# Replacements in a minibinder against a SnoaL-like domain-containing protein

The target is a SnoaL-like domain-containing protein.

Target sequence: MTTQQIADRLVELCRKGDFETAQKELYDESIVTIEPVETENFEKETRGLPAILSKGKKFYNMVETVYAITVSDPIVASHAIAFVLSMDLKMKEKDRINMAELCVYETRDGKVIYEHFFM

Starting binder sequence: MYIEIENVDEVYEDFEEFANRLKEEMRDSDPETKEQYIKIAILLMEVYAQNYPNVEIDIEDARKLLSE

Predicted starting complex, target first:
Amino acid sequence: MTTQQIADRLVELCRKGDFETAQKELYDESIVTIEPVETENFEKETRGLPAILSKGKKFYNMVETVYAITVSDPIVASHAIAFVLSMDLKMKEKDRINMAELCVYETRDGKVIYEHFFM
Amino acid sequence: MYIEIENVDEVYEDFEEFANRLKEEMRDSDPETKEQYIKIAILLMEVYAQNYPNVEIDIEDARKLLSE
Repeated sequence: MTTQQIADRLVELCRKGDFETAQKELYDESIVTIEPVETENFEKETRGLPAILSKGKKFYNMVETVYAITVSDPIVASHAIAFVLSMDLKMKEKDRINMAELCVYETRDGKVIYEHFFM
Repeated sequence: MYIEIENVDEVYEDFEEFANRLKEEMRDSDPETKEQYIKIAILLMEVYAQNYPNVEIDIEDARKLLSE
């Protein structure tokens, strides 16, 4: 897959909220993910596809309701993809929130090797 | 999220670190690709402005930093 093809597929799946399929299809086994900050529930850095899939399941279990997901059209460079992901959601035992993240991805050999979130 | 950006200096410190990384990627890129990297960096500042409305962010100042 080209970087553009990866971007189009990634945006398509994220708009559906199908983050697990995007990770399984598009991420390299040695993927590295960087969150904006370390929290009590999530490390700042996570390495390897199994760990990232487990992190996704943990996040999913903390969510009570997803009201909306918005993903901007992607910006694509040679080996980079960026878009804004916004979620309107309610976490269990928390107030409803709406936050936006810039999502930046690096590609190599037709796979995503690096994922960095900014808030 | 525990970290809050409380002032404009913190925003520009984060932006400069990210922009320096992108400048490394741009070094050998053609002009069209460089333009896309610049768009990515400006998009970060737009997200900061959306998430931290109490911080007065000037997108043009960010654009100038990328040109240096």

Every structure and binding outcome described here is computed rather than measured.

## The binder's N-terminal loop and second helix

The first step makes the binder replacements Met1His/Leu44Tyr. Met1 lies against target Met119, and Leu44, in helix 2, against target Leu102 and Phe118. The variant is predicted to bind much like the starting design, which remains the reference. His1 finds no steady partner, while Tyr44 keeps both of leucine's, suggesting room for a ring there.

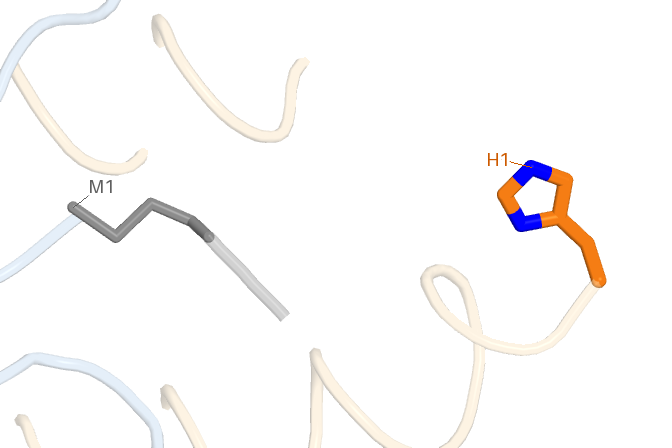
Met1His, with no target residue near enough to draw; close-ups show old side chains in gray, new ones in orange and target residues in blue. These views use one predicted model apiece and draw its polar contacts as dashes; the text follows the consensus of the predictions, so the two can differ.

Tyr37Leu/Leu43Asn changes helix 2 where it meets target Ala77 (through Tyr37) and Val84 and Leu102 (through Leu43). With these replacements, predicted affinity falls. The variant cannot be placed reliably; a polar amide may suit that nonpolar patch poorly, but losing the tyrosine could matter as much.

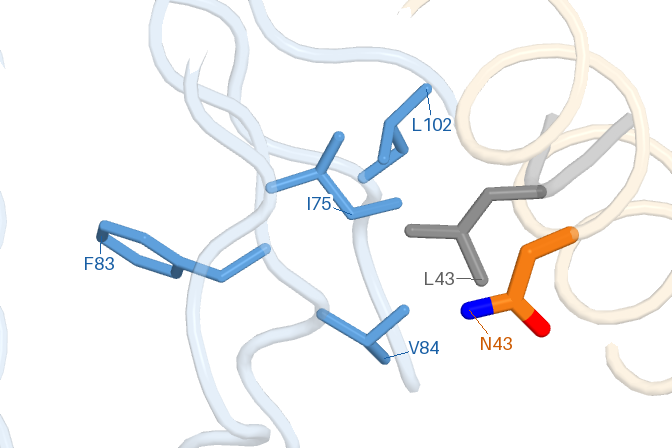
Leu43Asn on the earlier pose, near target Ile75, Val84 and Leu102.

Ile3Phe/Glu68Gln replaces a loop residue resting on target Val37 and a terminal residue with no steady contact. The modelled hold tightens, and this becomes the reference. Phe3 lies against target Pro36 and Met119, while binder Gln36 loses target Val76. Gln68 stays off the interface, so the ring's broad nonpolar face is the likelier cause, though it is not tested alone.

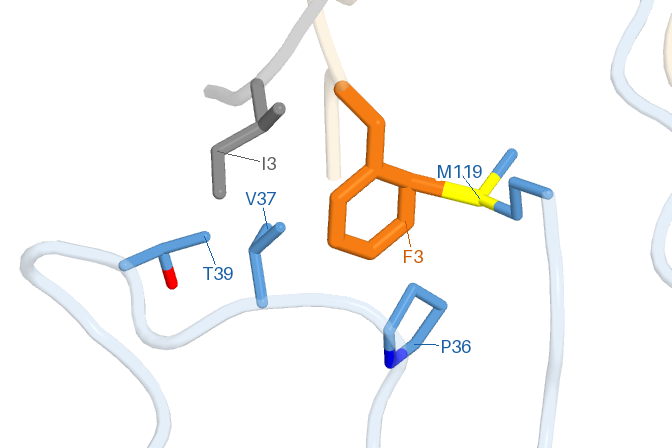
Ile3Phe beside target Pro36, Val37 and Met119.

Phe3Arg/Tyr52Val removes two loop aromatics that both touch target Met119, with Phe3 also on Pro36. The result is a weaker predicted binder. Its placement is uncertain, but a charged residue and a short one plausibly cover the methionine less well than the rings do.

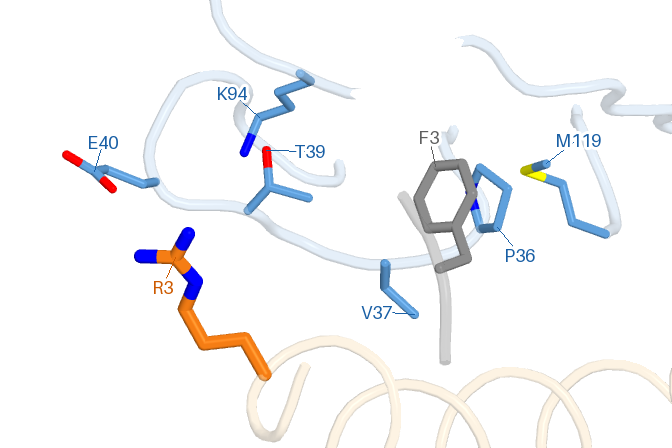
Phe3Arg on the earlier pose, near target Pro36, Val37 and Met119.

Phe3Met/Ile40Asp alters the same ring and a helix 2 residue seated on target Ile75 and Ala82. Computed affinity drops sharply, and no dependable pose emerges. Burying a carboxylate against nonpolar side chains is costly, making Asp40 the main suspect, although Met3 may contribute.

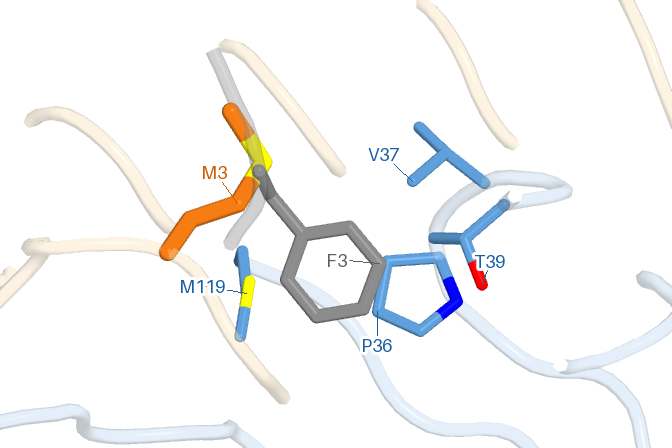
Phe3Met near target Pro36, Val37 and Met119.

## The helices against the target's strands

Phe18His acts alone on a helix 1 residue that contacts target Val104 and Phe118. The predicted hold loosens, and the binding geometry becomes doubtful. Histidine may bring polar atoms to a hydrophobic surface without finding partners for them.

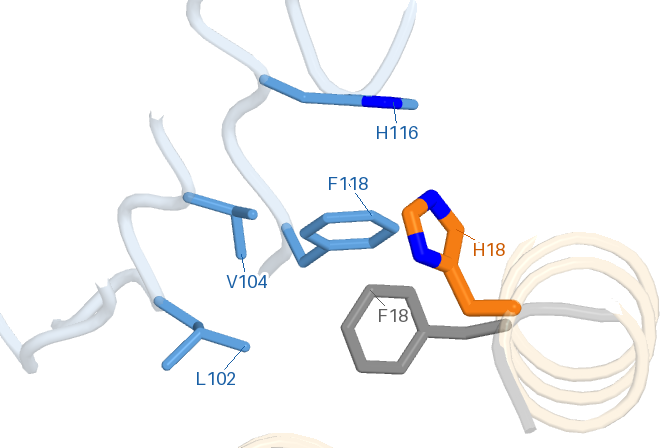
Phe18His on the earlier pose, near target Val104 and Phe118.

Leu43Ala shortens the side chain lying on target Val84 and Leu102. The binder comes out stronger in the prediction and becomes the reference. Ala43 only grazes target Ile75 and Leu102, while binder Gln36 regains target Val76. A small nonpolar residue may let the helix settle more comfortably.

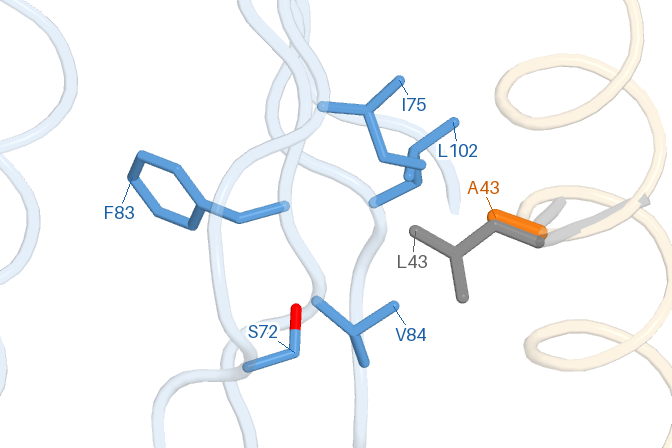
Leu43Ala near target Ile75, Val84 and Leu102.

The next step is Arg21Lys/Ile40Val/Asn51Tyr. Arg21 brushes target Tyr114 and His116, Ile40 sits on target Ile75 and Ala82, and Asn51 hydrogen-bonds to the backbone of target Ala100. Predicted affinity falls steeply, leaving no trustworthy pose. Reduced packing at position 40 or loss of the asparagine's bond could be responsible, but the effects cannot be separated.

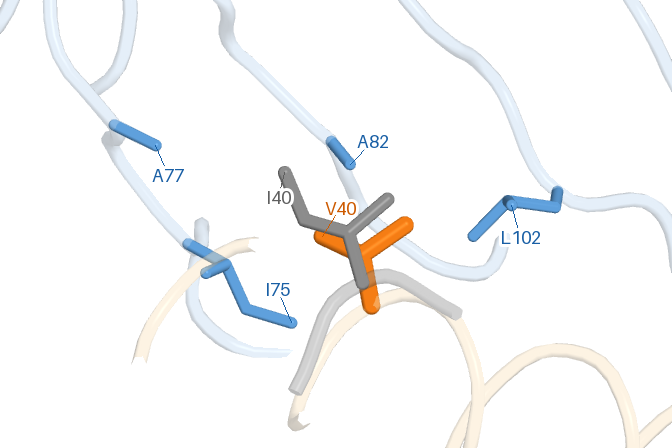
Ile40Val on the earlier pose, near target Ile75 and Ala82.

Phe18Tyr/Lys39His/Leu44Asp changes the residues covering target Val104 and Phe118 (Phe18), Ile75 (Lys39), and Leu102 and Phe118 (Leu44). The modelled hold is far looser, and the complex is poorly defined. A charge at hydrophobic position 44 is the most obvious liability of the three.

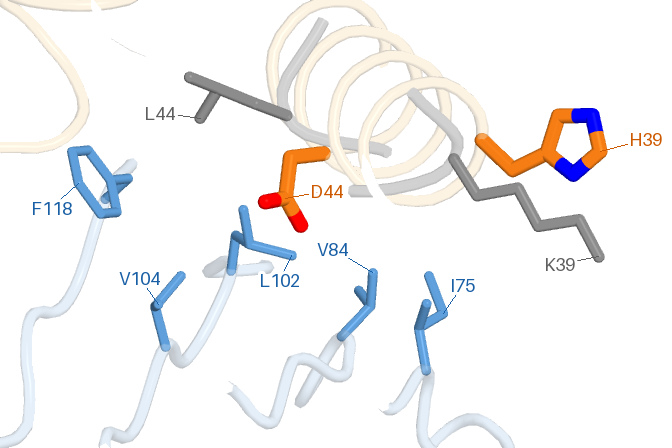
Leu44Asp and Lys39His on the earlier pose, near target Ile75, Leu102 and Phe118.

Tyr2His/Phe18Ala/Leu44Phe again changes both residues on target Phe118, along with Tyr2, which lightly touches target Val37. This yields a much weaker predicted binder with no reliable placement. Since tyrosine was tolerated at position 44, ring size alone is an unlikely explanation, and the cause remains open.

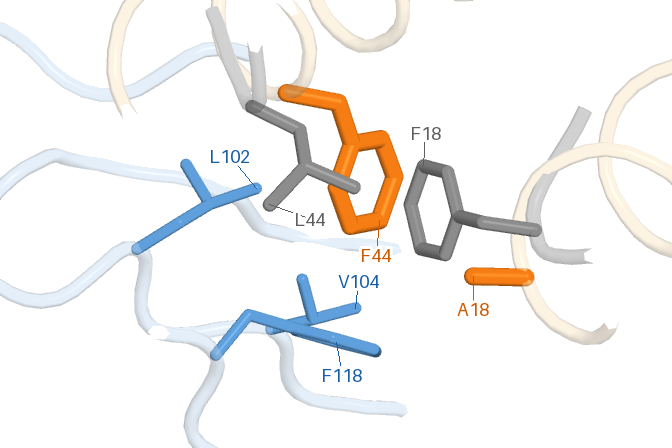
Leu44Phe and Phe18Ala near target Leu102, Val104 and Phe118.

Leu44Val changes only the residue spanning target Leu102 and Phe118. Computed affinity declines. Val44 keeps both partners, but the pose shifts: binder Thr33, Gln36 and Val47 lose target Ala77, Ile75 and Val84, respectively. Binder Arg21 gains packing on target Tyr114 and Tyr37 a hydrogen bond to target Ser78, yet binder Glu25 approaches the like-charged target Glu106. The shorter, branched side chain probably unseats the helix.

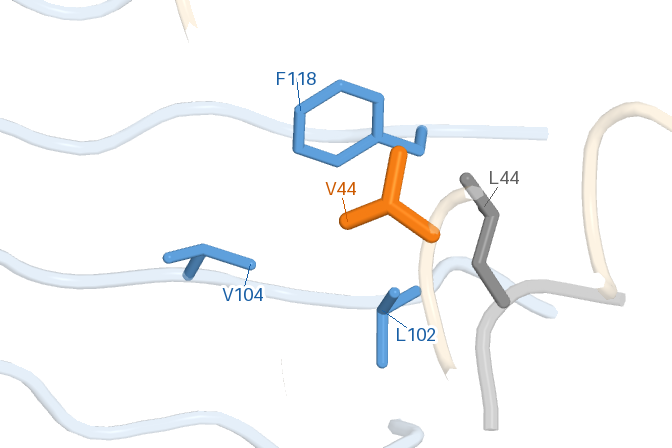
Leu44Val near target Leu102, Val104 and Phe118.

Glu4Asp/Leu44Ala trims the same leucine further and changes a loop residue with no steady contact. The predicted hold is again looser. Asp4 remains unengaged, and Ala44 reaches only target Phe118. The pose moves, adding contacts for binder Phe3 and Arg21 but separating Thr33 from target Ala77 and Val47 from target Val84 and Glu101. Position 44 appears to need leucine's reach.

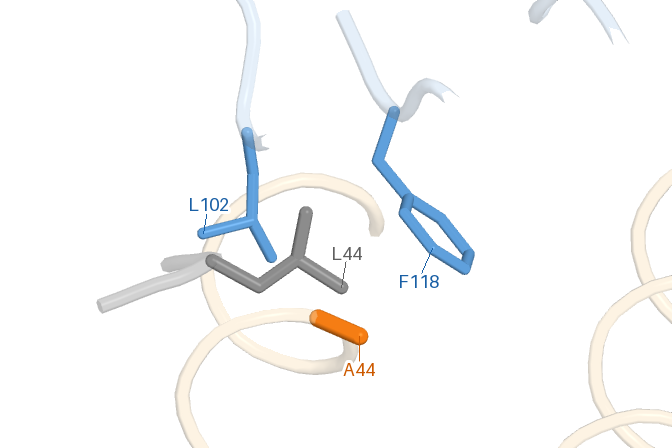
Leu44Ala near target Leu102 and Phe118.

## The N-terminal segment and the ends of the second helix

Tyr2Ile/Phe18Gly replaces the tyrosine skimming target Val37 and the ring on target Val104 and Phe118. The variant is a stronger predicted binder and becomes the reference. Ile2 packs against target Thr39 and Phe42, while Gly18 hardly reaches Phe118. Binder Ile5, Val11 and Asp14 gain target Met119, Val37 and Pro36, respectively, although Val47 loses target Leu102.

Removing the ring may let helix 1 approach more closely, which histidine or tyrosine would not allow. However, Ala18 appeared in a much weaker predicted combination, and neither new replacement is tested alone.

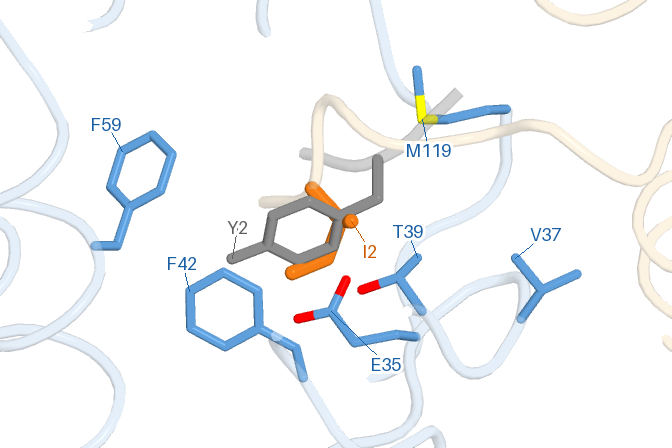
Tyr2Ile near target Val37, Thr39 and Phe42.

Ile5Leu/Thr33Ile changes a loop residue on target Val37 and Met119 and a helix 2 residue on target Ala77. Predicted affinity holds about level, and the reference stands. Leu5 has no steady contact, Ile33 stays on Ala77, and binder Tyr37 gains a hydrogen bond to that residue's backbone. The losses and gains may offset each other.

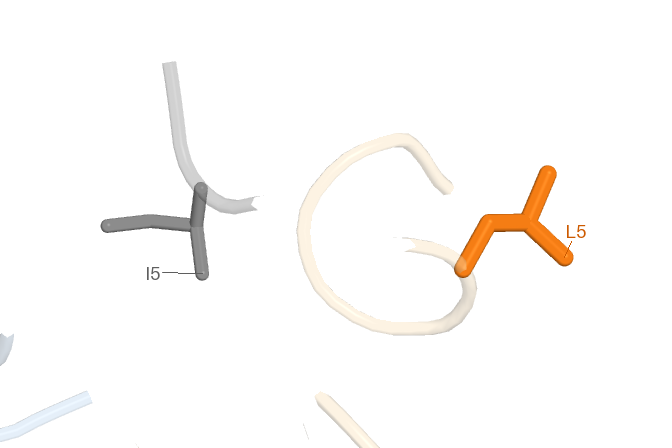
Ile5Leu, with no target residue near enough to draw.

Glu6Thr/Val8Lys/Tyr48His replaces two residues without steady contacts and a helix 2 tyrosine that just reaches target Met119. The modelled hold tightens, giving a new reference. His48 packs on Met119 and hydrogen-bonds to its backbone. Binder Phe3 gains target Met87 and Glu101, and Glu4 bonds to target Thr39. The compact histidine may be better placed for bonding than tyrosine, although Thr6 and Lys8, still off the interface, could help reposition the loop.

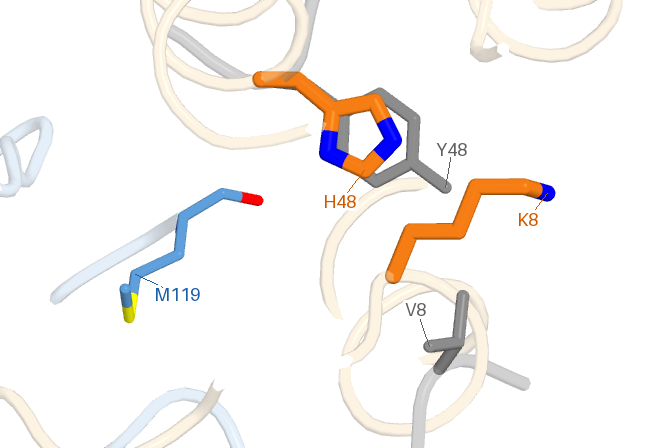
Tyr48His and Val8Lys, with target Met119.

Met1Tyr/Ile40Val/Tyr52Val changes three interface residues. Met1 now nestles among target Phe19, Leu85 and Phe117, with a backbone hydrogen bond to Glu35; Ile40 still meets target Ile75 and Ala82, and Tyr52 target Met119. The binder ends up far weaker in the prediction, with an uncertain pose. A rigid ring may not fit where flexible methionine does, but both valines also appeared in earlier unfavorable combinations.

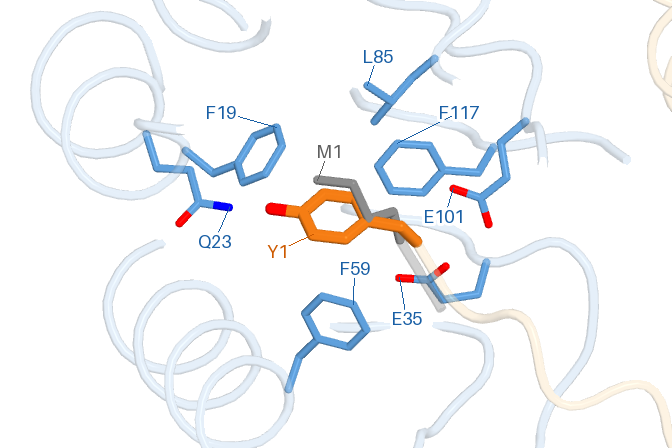
Met1Tyr near target Phe19, Leu85 and Phe117.

Gln36Asn/Glu56Gly shortens a helix 2 residue that lies along target Ile75, Val76 and Ala77 and bonds to the Val76 backbone, and changes a noncontacting residue in helix 3. Computed affinity falls. Asn36 keeps the hydrogen bond and Ala77 but no longer packs on Ile75 or Val76. Its shorter reach may be the cause, though glycine could also destabilize helix 3.

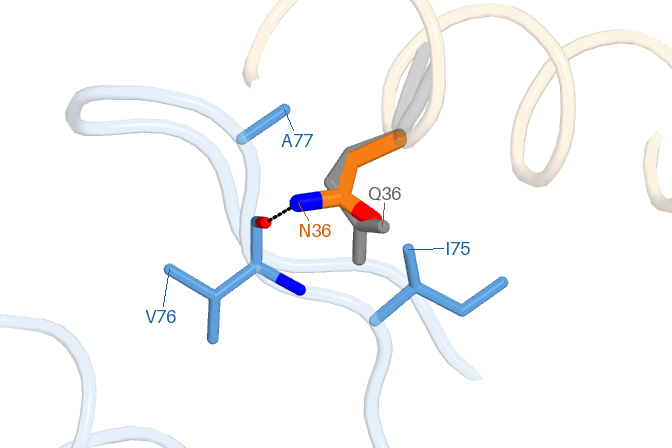
Gln36Asn beside target Ile75, Val76 and Ala77.

## The resulting interface

The best design carries Tyr2Ile/Ile3Phe/Glu6Thr/Val8Lys/Phe18Gly/Leu43Ala/Tyr48His/Glu68Gln. It is predicted to bind far better than the starting design, with a confidently modelled interface.

Final binder sequence: MIFEITNKDEVYEDFEEGANRLKEEMRDSDPETKEQYIKIAIALMEVHAQNYPNVEIDIEDARKLLSQ

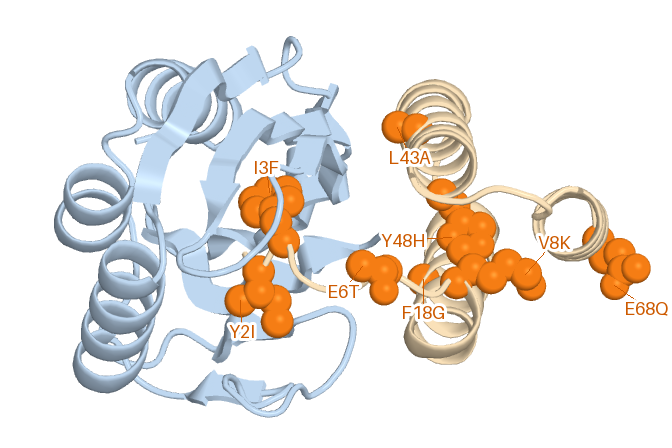
The final complex, with the target in pale blue, the binder in pale orange and side chains that differ from the start as orange spheres.

The predictions favor a nonpolar face on binder helix 2, laid along the target's strands: Ile40 on Ile75 and Ala82, a residue with leucine's reach at 44 on Leu102 and Phe118, and Val47 on Val84 and Leu102. Small residues suit position 43 and, at least alongside Ile2, position 18.

They also favor a hydrophobic N-terminus, with Met1 against target Phe19, Leu85 and Phe117, Ile2 against target Phe42, and aromatic Phe3 against target Leu85, Met87, Leu89 and Met99. Binder Val11, His48 and Tyr52 surround target Met119.

Polar side chains serve where they have partners. Binder Gln36, His48 and Asn51 bond to the target backbone at Val76, Met119 and Ala100, while Asp14 and Arg21 form salt bridges with target Lys44 and Glu106, respectively. Binder Glu25 remains near Glu106, a possible repulsion that no step addresses.

The predictions disfavor shortening position 44 and placing histidine at 18. Less certainly, because the evidence comes from combined replacements, they argue against charges at 3, 40 or 44, valine at 40 or 52, and a shorter amide at 36.